The binder covers a mostly β-strand face of the target, hemagglutinin from Enterobacter cloacae. Greasy valines and a proline sit at one end, and a band of lysines and arginines runs through the rest. The binder is a nanobody, a single antibody domain that reaches its target mainly through three loops, CDR1, CDR2 and CDR3. Nothing here was tested at the bench: the structures and every effect on binding are a model's predictions.

Target sequence: MDKQLQRVKELHALYDKSNKINHLTIDGNRIDLGTEGRRYGTAKVFNSQKLTDKQIHNYAQELAGNKKLEPVGPGVFNAKLGDGSSITLRSVSKSKEETGARWTIDVRGNPDLKNLAMKFNKVEIKFK
Starting binder sequence: QVQLQESGGGLVQPGGSLRLSCSASGSIYNILEMGWYRQALGKQRELVANISYDGSTNYIDSVKGRFTISRDNAKNMVYLQMNSLKPEDTAVYFCNADIIERGGGYYYDEYWGQGTQVTVSS

Predicted complex (target, then binder):
């Protein structure tokens, strides 16, 4: 199975409100959903302190598949996919965010996630 | 503070044309994706077209060949040229952008305009 498809299916299962999934496994490391964000919103904050920046970047690159994440600003990387969707990996956040996240991944316009990401076609994965 | 402002909506007869504009203002470092969404009465907001910072575009099938999105990066503007308008194009059209802003540091957020009404009616 394509790594990109597998990563997207894992996100689908995580964001499907009928599931009670509260973790991801990234590079063999289980990371649990934290208490800082809304449990059922489009943004999920994970207790991911055991992950390195490289592991988080690799996860974002797996979501982007064969489109390389390119720098587009200070601490911001973006890949535009062939289906018109995009992956943004960023270390910057708006000042009102109180999550403590080191990195955020925005998955925007993914056709397999769009019905689950009811707030403007985007989900956010935040890594403490 | 970043703001998006739409203009160019209005009432037009079927077969007519309108050009929507959206300006982004504020302390902007870079704008990644800009686009237009629309929401008809009683419906969910849907993508119409988007354009990335490198000029690549995407359209929904129902508007291909009739609508053209373009952007002017120097002016932080996005445009939607709407030709051959149909009654089913009637909706509020919203400008959207993913923006890296510069203030006391760098920030990233998604911004929306307040919308502009397009009505296609005989």

Residues are numbered straight along each chain, not by an antibody scheme. In the starting design, the binder's Y29, Y106, L32, Y53 and I100 lie against V72, P74 and V76 of the target. The binder's D98 and E110 form salt bridges with the target's R108, and E110 also reaches K122. D109 pairs with K94, Y107 packs against K94, and Y108 lies over T88 and R90. Each mutant below is made from the best design so far and compared with it.

The first mutant is D54E, a change in CDR2. All told, the D54E variant is predicted to bind the target more weakly, so the starting design stays the best. D54 has no steady contact with the target. E54 keeps the negative charge on a slightly longer chain and only grazes K80, while the binder's E33 gains a salt bridge with R108. These contacts don't explain the loss.

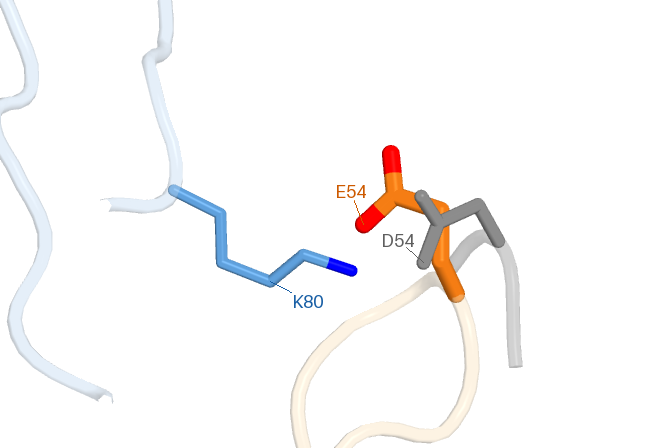
D54E beside the target's K80, with the old side chain in gray, the new one in orange and the target residue in blue. Here and below, any dashes link polar atoms that lie close in one sampled model; the discussion ignores those that don't recur across predictions.

Next is S52E, also in CDR2. For the binder in complex with the target, the S52E variant is predicted to be a strongly affinity-reducing change, and it is not kept. S52 is a small side chain that lightly touches K80. With E52 the model no longer settles on a way for the binder to dock. An acid near a lysine sounds favorable, but the likely problem is size: glutamate is much bulkier than serine.

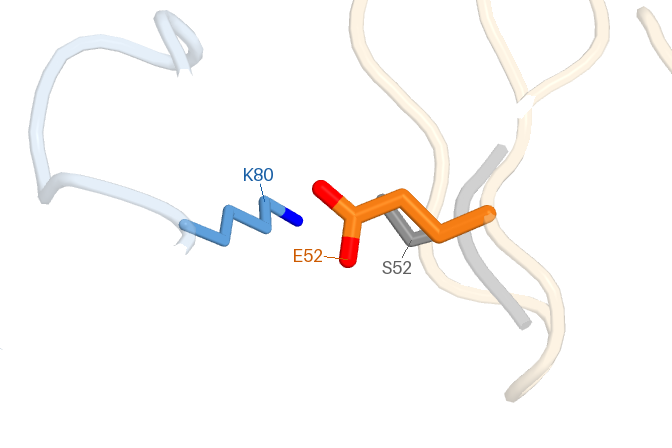
S52E at the target's K80.

I100L changes the CDR3 residue that sits on the valines. So here's the deal with the I100L variant: it is predicted to bind the target about the same, and the starting design stays in place. I100 packs against V72 and V76; L100 packs against G73 and V76. Around it, E110 loses its salt bridge with R108 while D98 gains one with K122. The likely reason for the tie is that one greasy side chain replaces another of equal size.

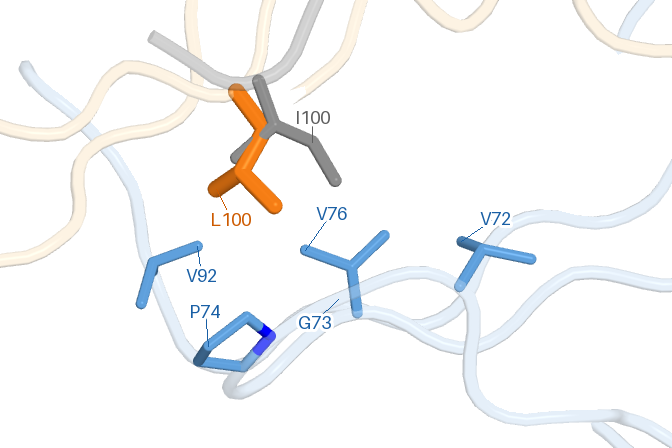
I100L among the target's V72, G73 and V76.

Y29L is a change in CDR1. All told, the Y29L variant is predicted to bind the target more weakly, and it is dropped. Y29 lays its ring against P74. With L29 the model gives no dependable docking, so there are no new contacts to read. Leucine is greasy too, which suggests that the aromatic ring matters here.

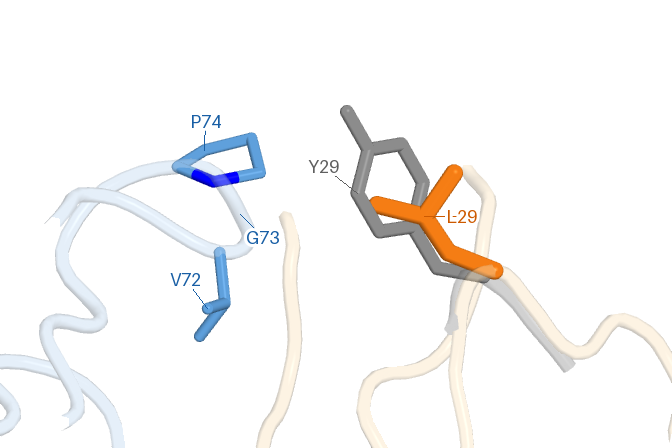
Y29L near the target's V72, G73 and P74.

D98Q takes the charge off a CDR3 residue facing R108. For the binder in complex with the target, the D98Q variant is predicted to be an affinity-enhancing change, and D98Q is carried forward. D98 makes a salt bridge with R108; Q98 only packs against it. Meanwhile E33 gains a salt bridge with R108, and the binder's Y108 gains an H-bond to the target's D106. R45 and W112 lose their packing on F120. A plausible reading is that nearby acids satisfy R108 well enough without a charge at 98.

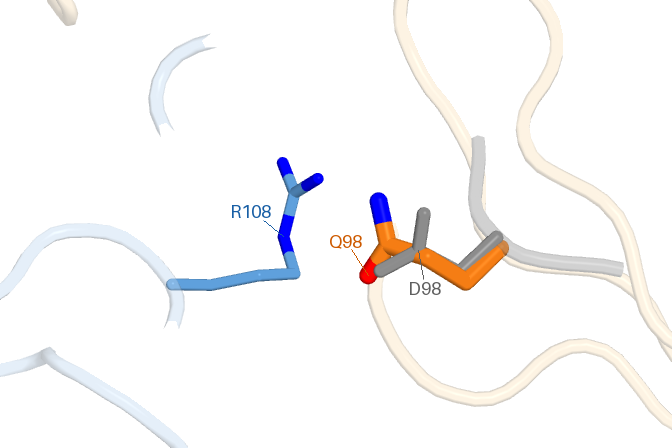
D98Q against the target's R108.

The next mutant joins four changes, Y29R/N50Y/Y106L/Y108F. So here's the deal with the Y29R/N50Y/Y106L/Y108F variant: it is predicted to bind the target much worse, and the D98Q design remains the best. Before the change, Y29 packs on G73 and P74, N50 H-bonds to K80, Y106 packs on P74, and Y108 covers T88 and R90 with an H-bond to D106. Afterwards no docking can be trusted, so none of these contacts can be followed. Two aromatic rings leave the proline at once, which probably hurts, but the four changes can't be separated.

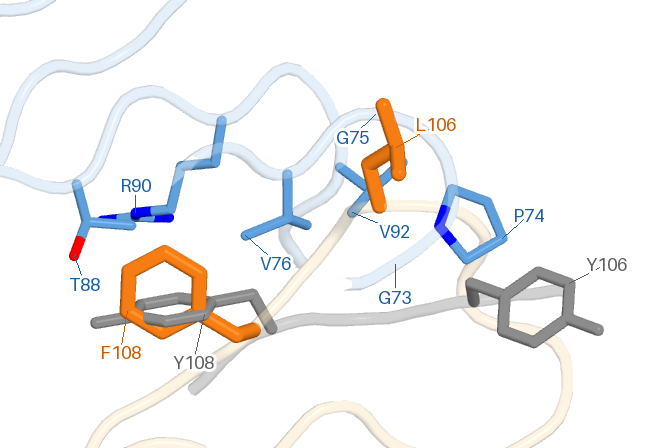
Y106L and Y108F, laid onto the earlier design's pose, near the target's P74, V76, T88 and R90.

Another four-way mutant follows, N30I/I100E/Y106L/Y108T. All told, the N30I/I100E/Y106L/Y108T variant is predicted to bind the target far more weakly, and none of it is kept. N30 in CDR1 H-bonds to the backbone of V72, I100 sits on V72 and V76, Y106 packs on P74, and Y108 covers T88 and R90. The mutant has no reliable docked structure. I100E would set a charge against two valines, a likely contributor, though the mutant can't show how much each change costs.

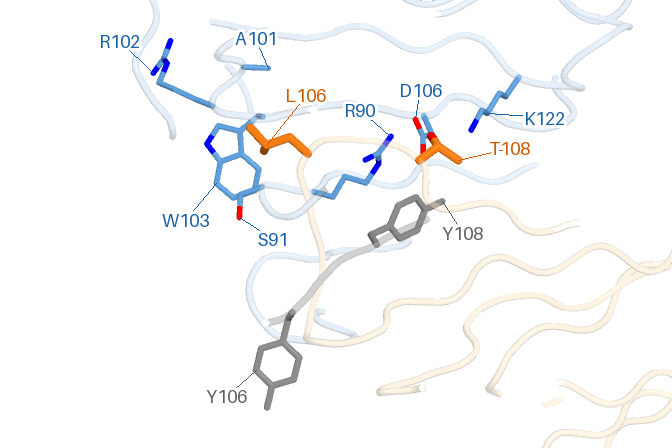
Y106L and Y108T, laid onto the earlier design's pose, near the target's R90, D106 and K122.

E110D shortens an acid in CDR3. For the binder in complex with the target, the E110D variant is predicted to be an affinity-neutral change, so the D98Q design stays. D110 holds both salt bridges that E110 makes, with R108 and K122, though it also lies close to E124, a like charge. W112 regains packing on F120, while E33, Y37 and N96 lose their polar contacts with R108. Keeping the acid, and with it both salt bridges, probably explains the even result.

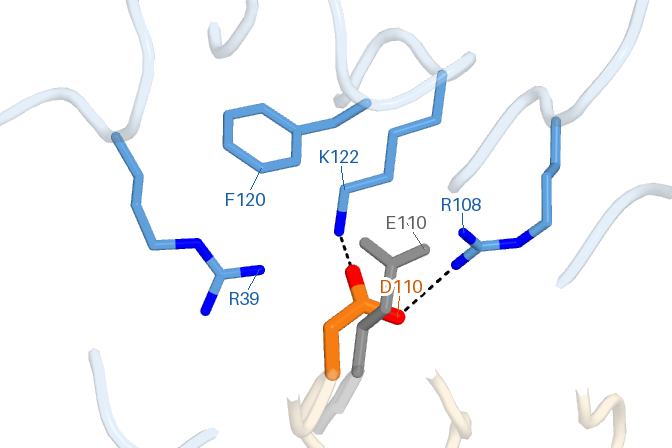
E110D with the target's R108 and K122.

N30R/E101T/Y107E/E110D changes one CDR1 residue and three in CDR3. So here's the deal with the N30R/E101T/Y107E/E110D variant: it is predicted to bind the target better, and all four changes are carried forward on top of D98Q. R30 keeps the H-bond to the backbone of V72. E101 lightly touches K94, and T101 lets go. Y107 packs on K94, whereas E107 only brushes V92 and K94. D110 keeps its salt bridges with R108 and K122. E110D alone is neutral, so the gain probably needs the other changes; an acid at 107 suits the lysine's charge, but no mutant isolates it.

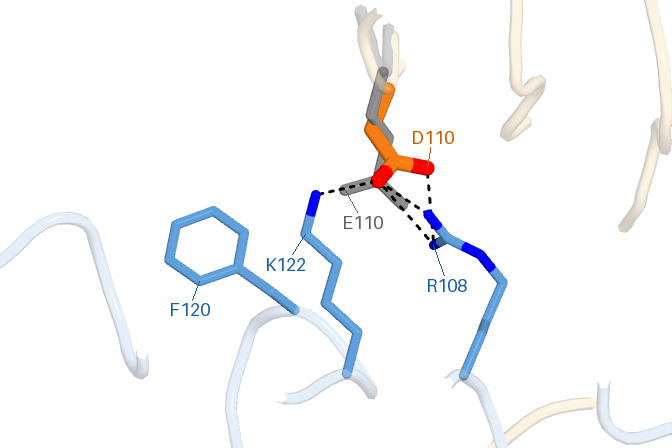
E110D, as part of the four-change mutant, with the target's R108, F120 and K122.

Y29W puts a larger ring in CDR1. All told, the Y29W variant is predicted to bind the target no differently, and the best design so far is unchanged. Y29 packs on P74; W29 packs on both G73 and P74, while I100 loses its contact with V72. Tryptophan keeps an aromatic surface on the proline, which likely explains why it is tolerated where leucine is not.

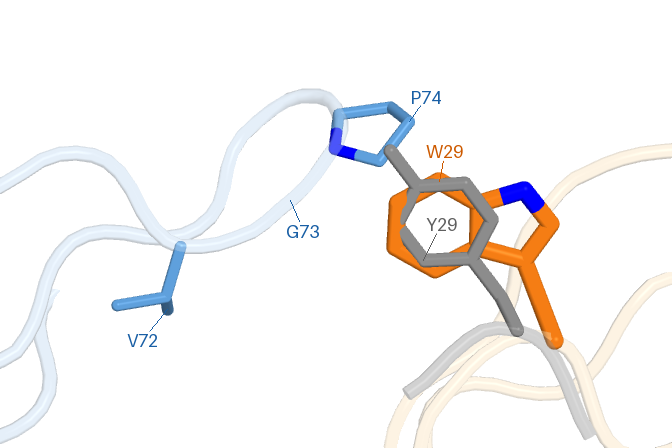
Y29W over the target's G73 and P74.

L32R/S52L/Y108R/D110Y spreads four changes over all three loops. For the binder in complex with the target, the L32R/S52L/Y108R/D110Y variant is predicted to be a severely affinity-reducing change, and it is set aside. L32 packs on V72, S52 grazes K80, the binder's Y108 covers V76, T88 and R90, and D110 bridges R108 and K122. The mutant's docking can't be trusted. It adds two positive charges and removes an acid facing a basic surface, a likely source of trouble, but the blame can't be divided.

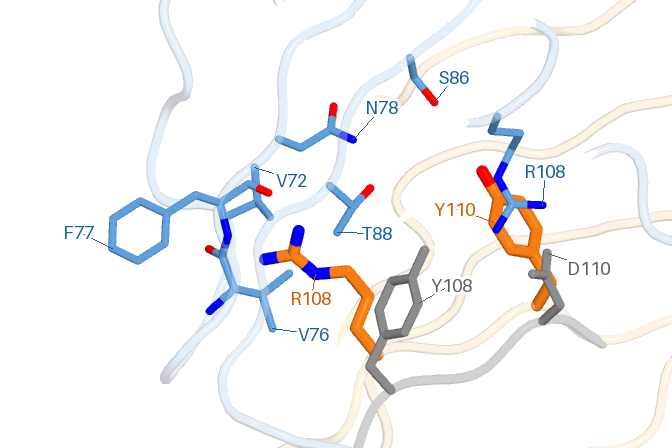
Y108R and D110Y, laid onto the earlier design's pose, near the target's V76, T88 and R108.

Y108T trims a large CDR3 side chain. So here's the deal with the Y108T variant: it is predicted to bind the target better, and Y108T joins the best design so far. Y108 packs on V76, T88 and R90; T108 barely reaches them. In exchange, E33 gains a salt bridge with R108, N96 an H-bond to R108, and Q98 an H-bond to T88, while D109 stops packing on K94. Perhaps the smaller residue leaves its neighbors room for these polar contacts.

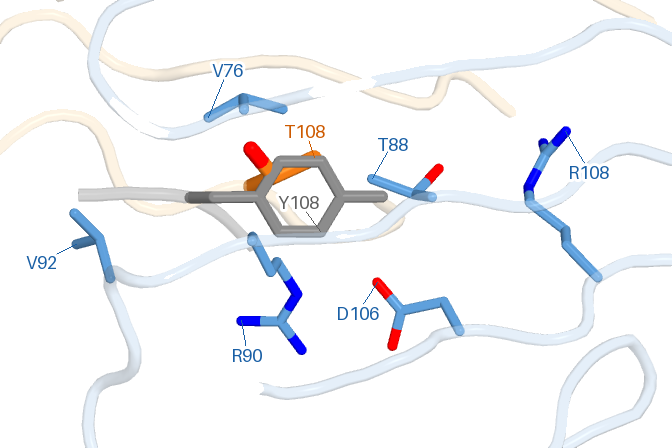
Y108T near the target's V76, T88 and R90.

Y106M swaps a CDR3 ring for a flexible, greasy chain. All told, the Y106M variant is predicted to bind the target more weakly, and Y106 stays. Both Y106 and M106 pack on P74, but W112 loses its packing on N121. The likely cost is the ring itself, since methionine is greasy but not aromatic.

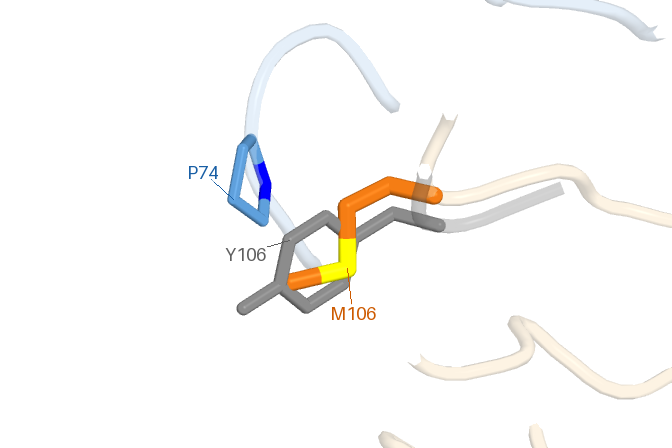
Y106M against the target's P74.

G104S adds a small polar side chain in CDR3. For the binder in complex with the target, the G104S variant is predicted to be an affinity-neutral change, and it is not carried forward. G104 grazes V92, and S104 has no steady contact. Elsewhere, Q44 begins to pack on M118. With so little contact before or after, there is little to lose here.

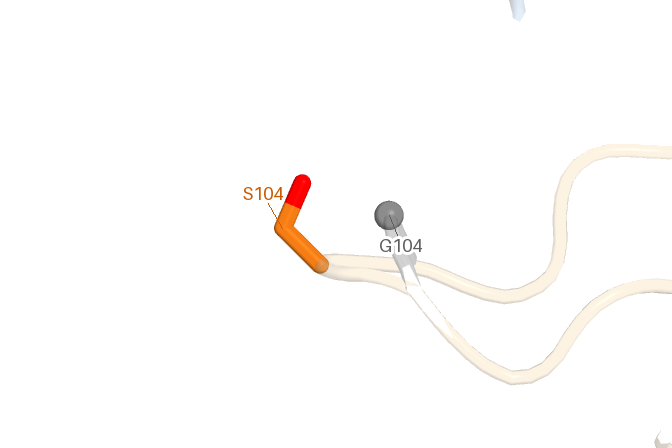
G104S, with no target residue close enough to be drawn.

Y106I returns to the residue on the proline. So here's the deal with the Y106I variant: it is predicted to bind the target worse, and Y106 stays again. I106 still packs on P74, but E107 loses both its packing on K94 and its H-bond to that residue's backbone, and D110 loses an H-bond to N121. As with methionine, a greasy side chain without a ring seems a poor substitute.

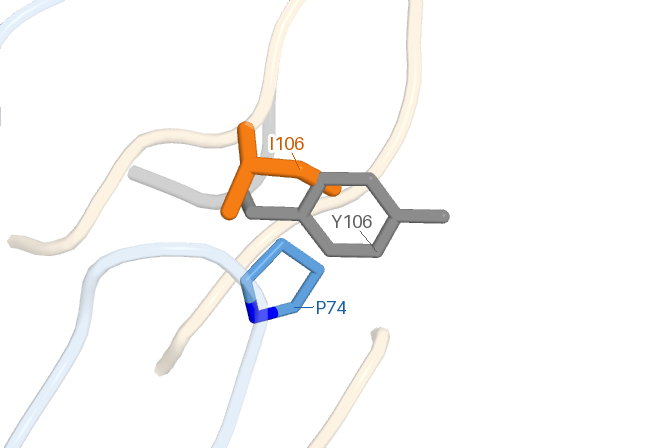
Y106I against the target's P74.

N58I is a change in CDR2. All told, the N58I variant is predicted to bind the target much more weakly, and it is rejected. N58 and I58 both pack on G84, yet the whole binder shifts on the target. E33 loses its salt bridge with K80, N50 its H-bond to the backbone of G84, and Y53 its packing on V72. Trading a polar side chain for a greasy one seems to unsettle this edge of the interface.

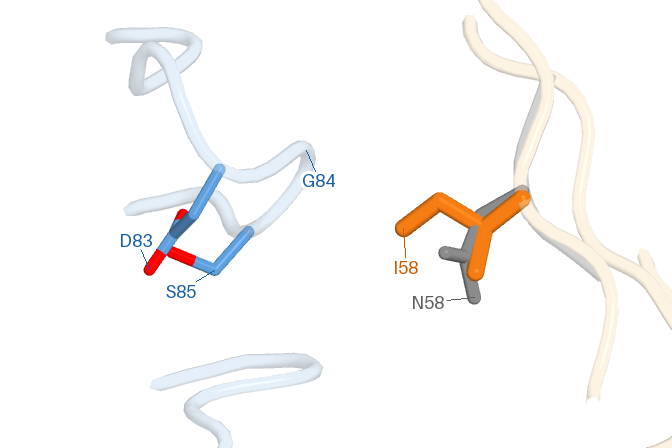
N58I near the target's D83, G84 and S85, with the old binder laid onto the new pose.

E33W/Y53S/E107Y/T108Y changes one residue in CDR1, one in CDR2 and two in CDR3. For the binder in complex with the target, the E33W/Y53S/E107Y/T108Y variant is predicted to be a strongly affinity-reducing change, and the best design so far stands. E33 makes salt bridges with K80 and R108; W33 only packs on K80. Y53 packs on V72, and S53 touches nothing steadily. E107 packs on K94 and H-bonds to its backbone, while Y107 moves to S93. Y108 packs on V76, T88 and R90, and its own backbone H-bonds to R90. D109 also loses its salt bridge with K122. Losing acids from a basic surface probably hurts, though the four effects stay tangled.

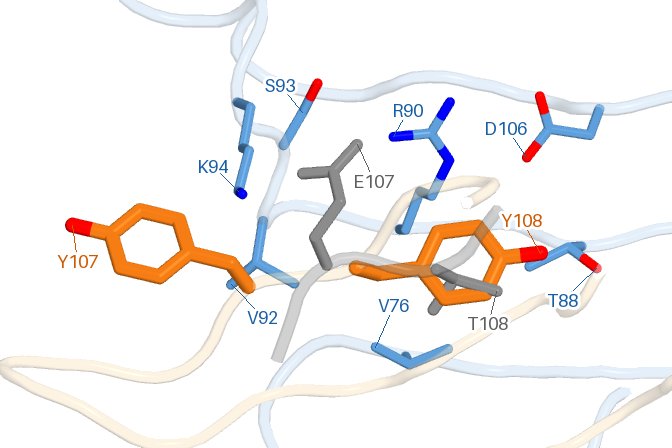
E107Y and T108Y near the target's T88, R90, S93 and K94.

The best design overall is therefore the Y108T mutant, which carries N30R, D98Q, E101T, Y107E, Y108T and E110D together. It is predicted to bind far better than the starting design, and the model is confident of its interface.

Final binder sequence: QVQLQESGGGLVQPGGSLRLSCSASGSIYRILEMGWYRQALGKQRELVANISYDGSTNYIDSVKGRFTISRDNAKNMVYLQMNSLKPEDTAVYFCNAQIITRGGGYETDDYWGQGTQVTVSS

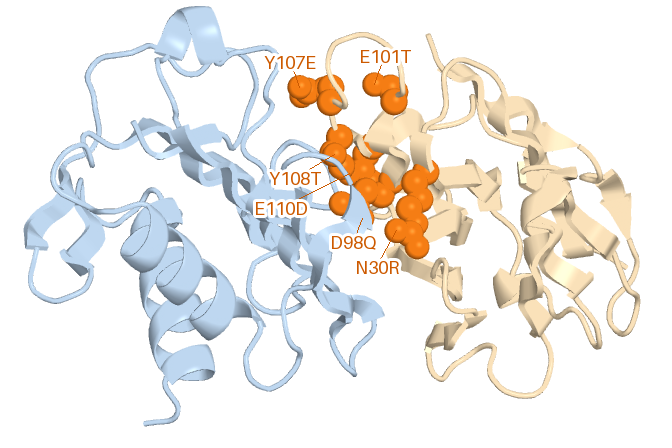
The whole final complex, with the target in pale blue, the binder in pale orange and the side chains that differ from the start as orange spheres.

What this target wants, as far as the predictions go, is a greasy, aromatic patch beside a set of well-placed acids. At P74, the binder's positions 29 and 106 favor rings: tryptophan matches tyrosine at 29, leucine does not, and neither methionine nor isoleucine replaces tyrosine at 106. Position 100 wants a greasy side chain for the valines, and isoleucine and leucine serve equally well.

Around K80, K94, R108 and K122, the final design relies on E33, E107, D109 and D110. Either acid works at 110. The case for acids at 33 and 107 is weaker, because those positions change only in combination. More charge is not always better, since glutamine beats aspartate at 98. At 108, threonine is favored over tyrosine.

In CDR2, the predictions favor keeping S52 small, N58 polar and D54 as it is, though the contacts leave D54 unexplained. Avoid bulk at 52, a greasy residue at 58, and the loss of either ring from P74. Be wary, too, of bringing positive charge toward the basic band, a caution that rests on combined changes only.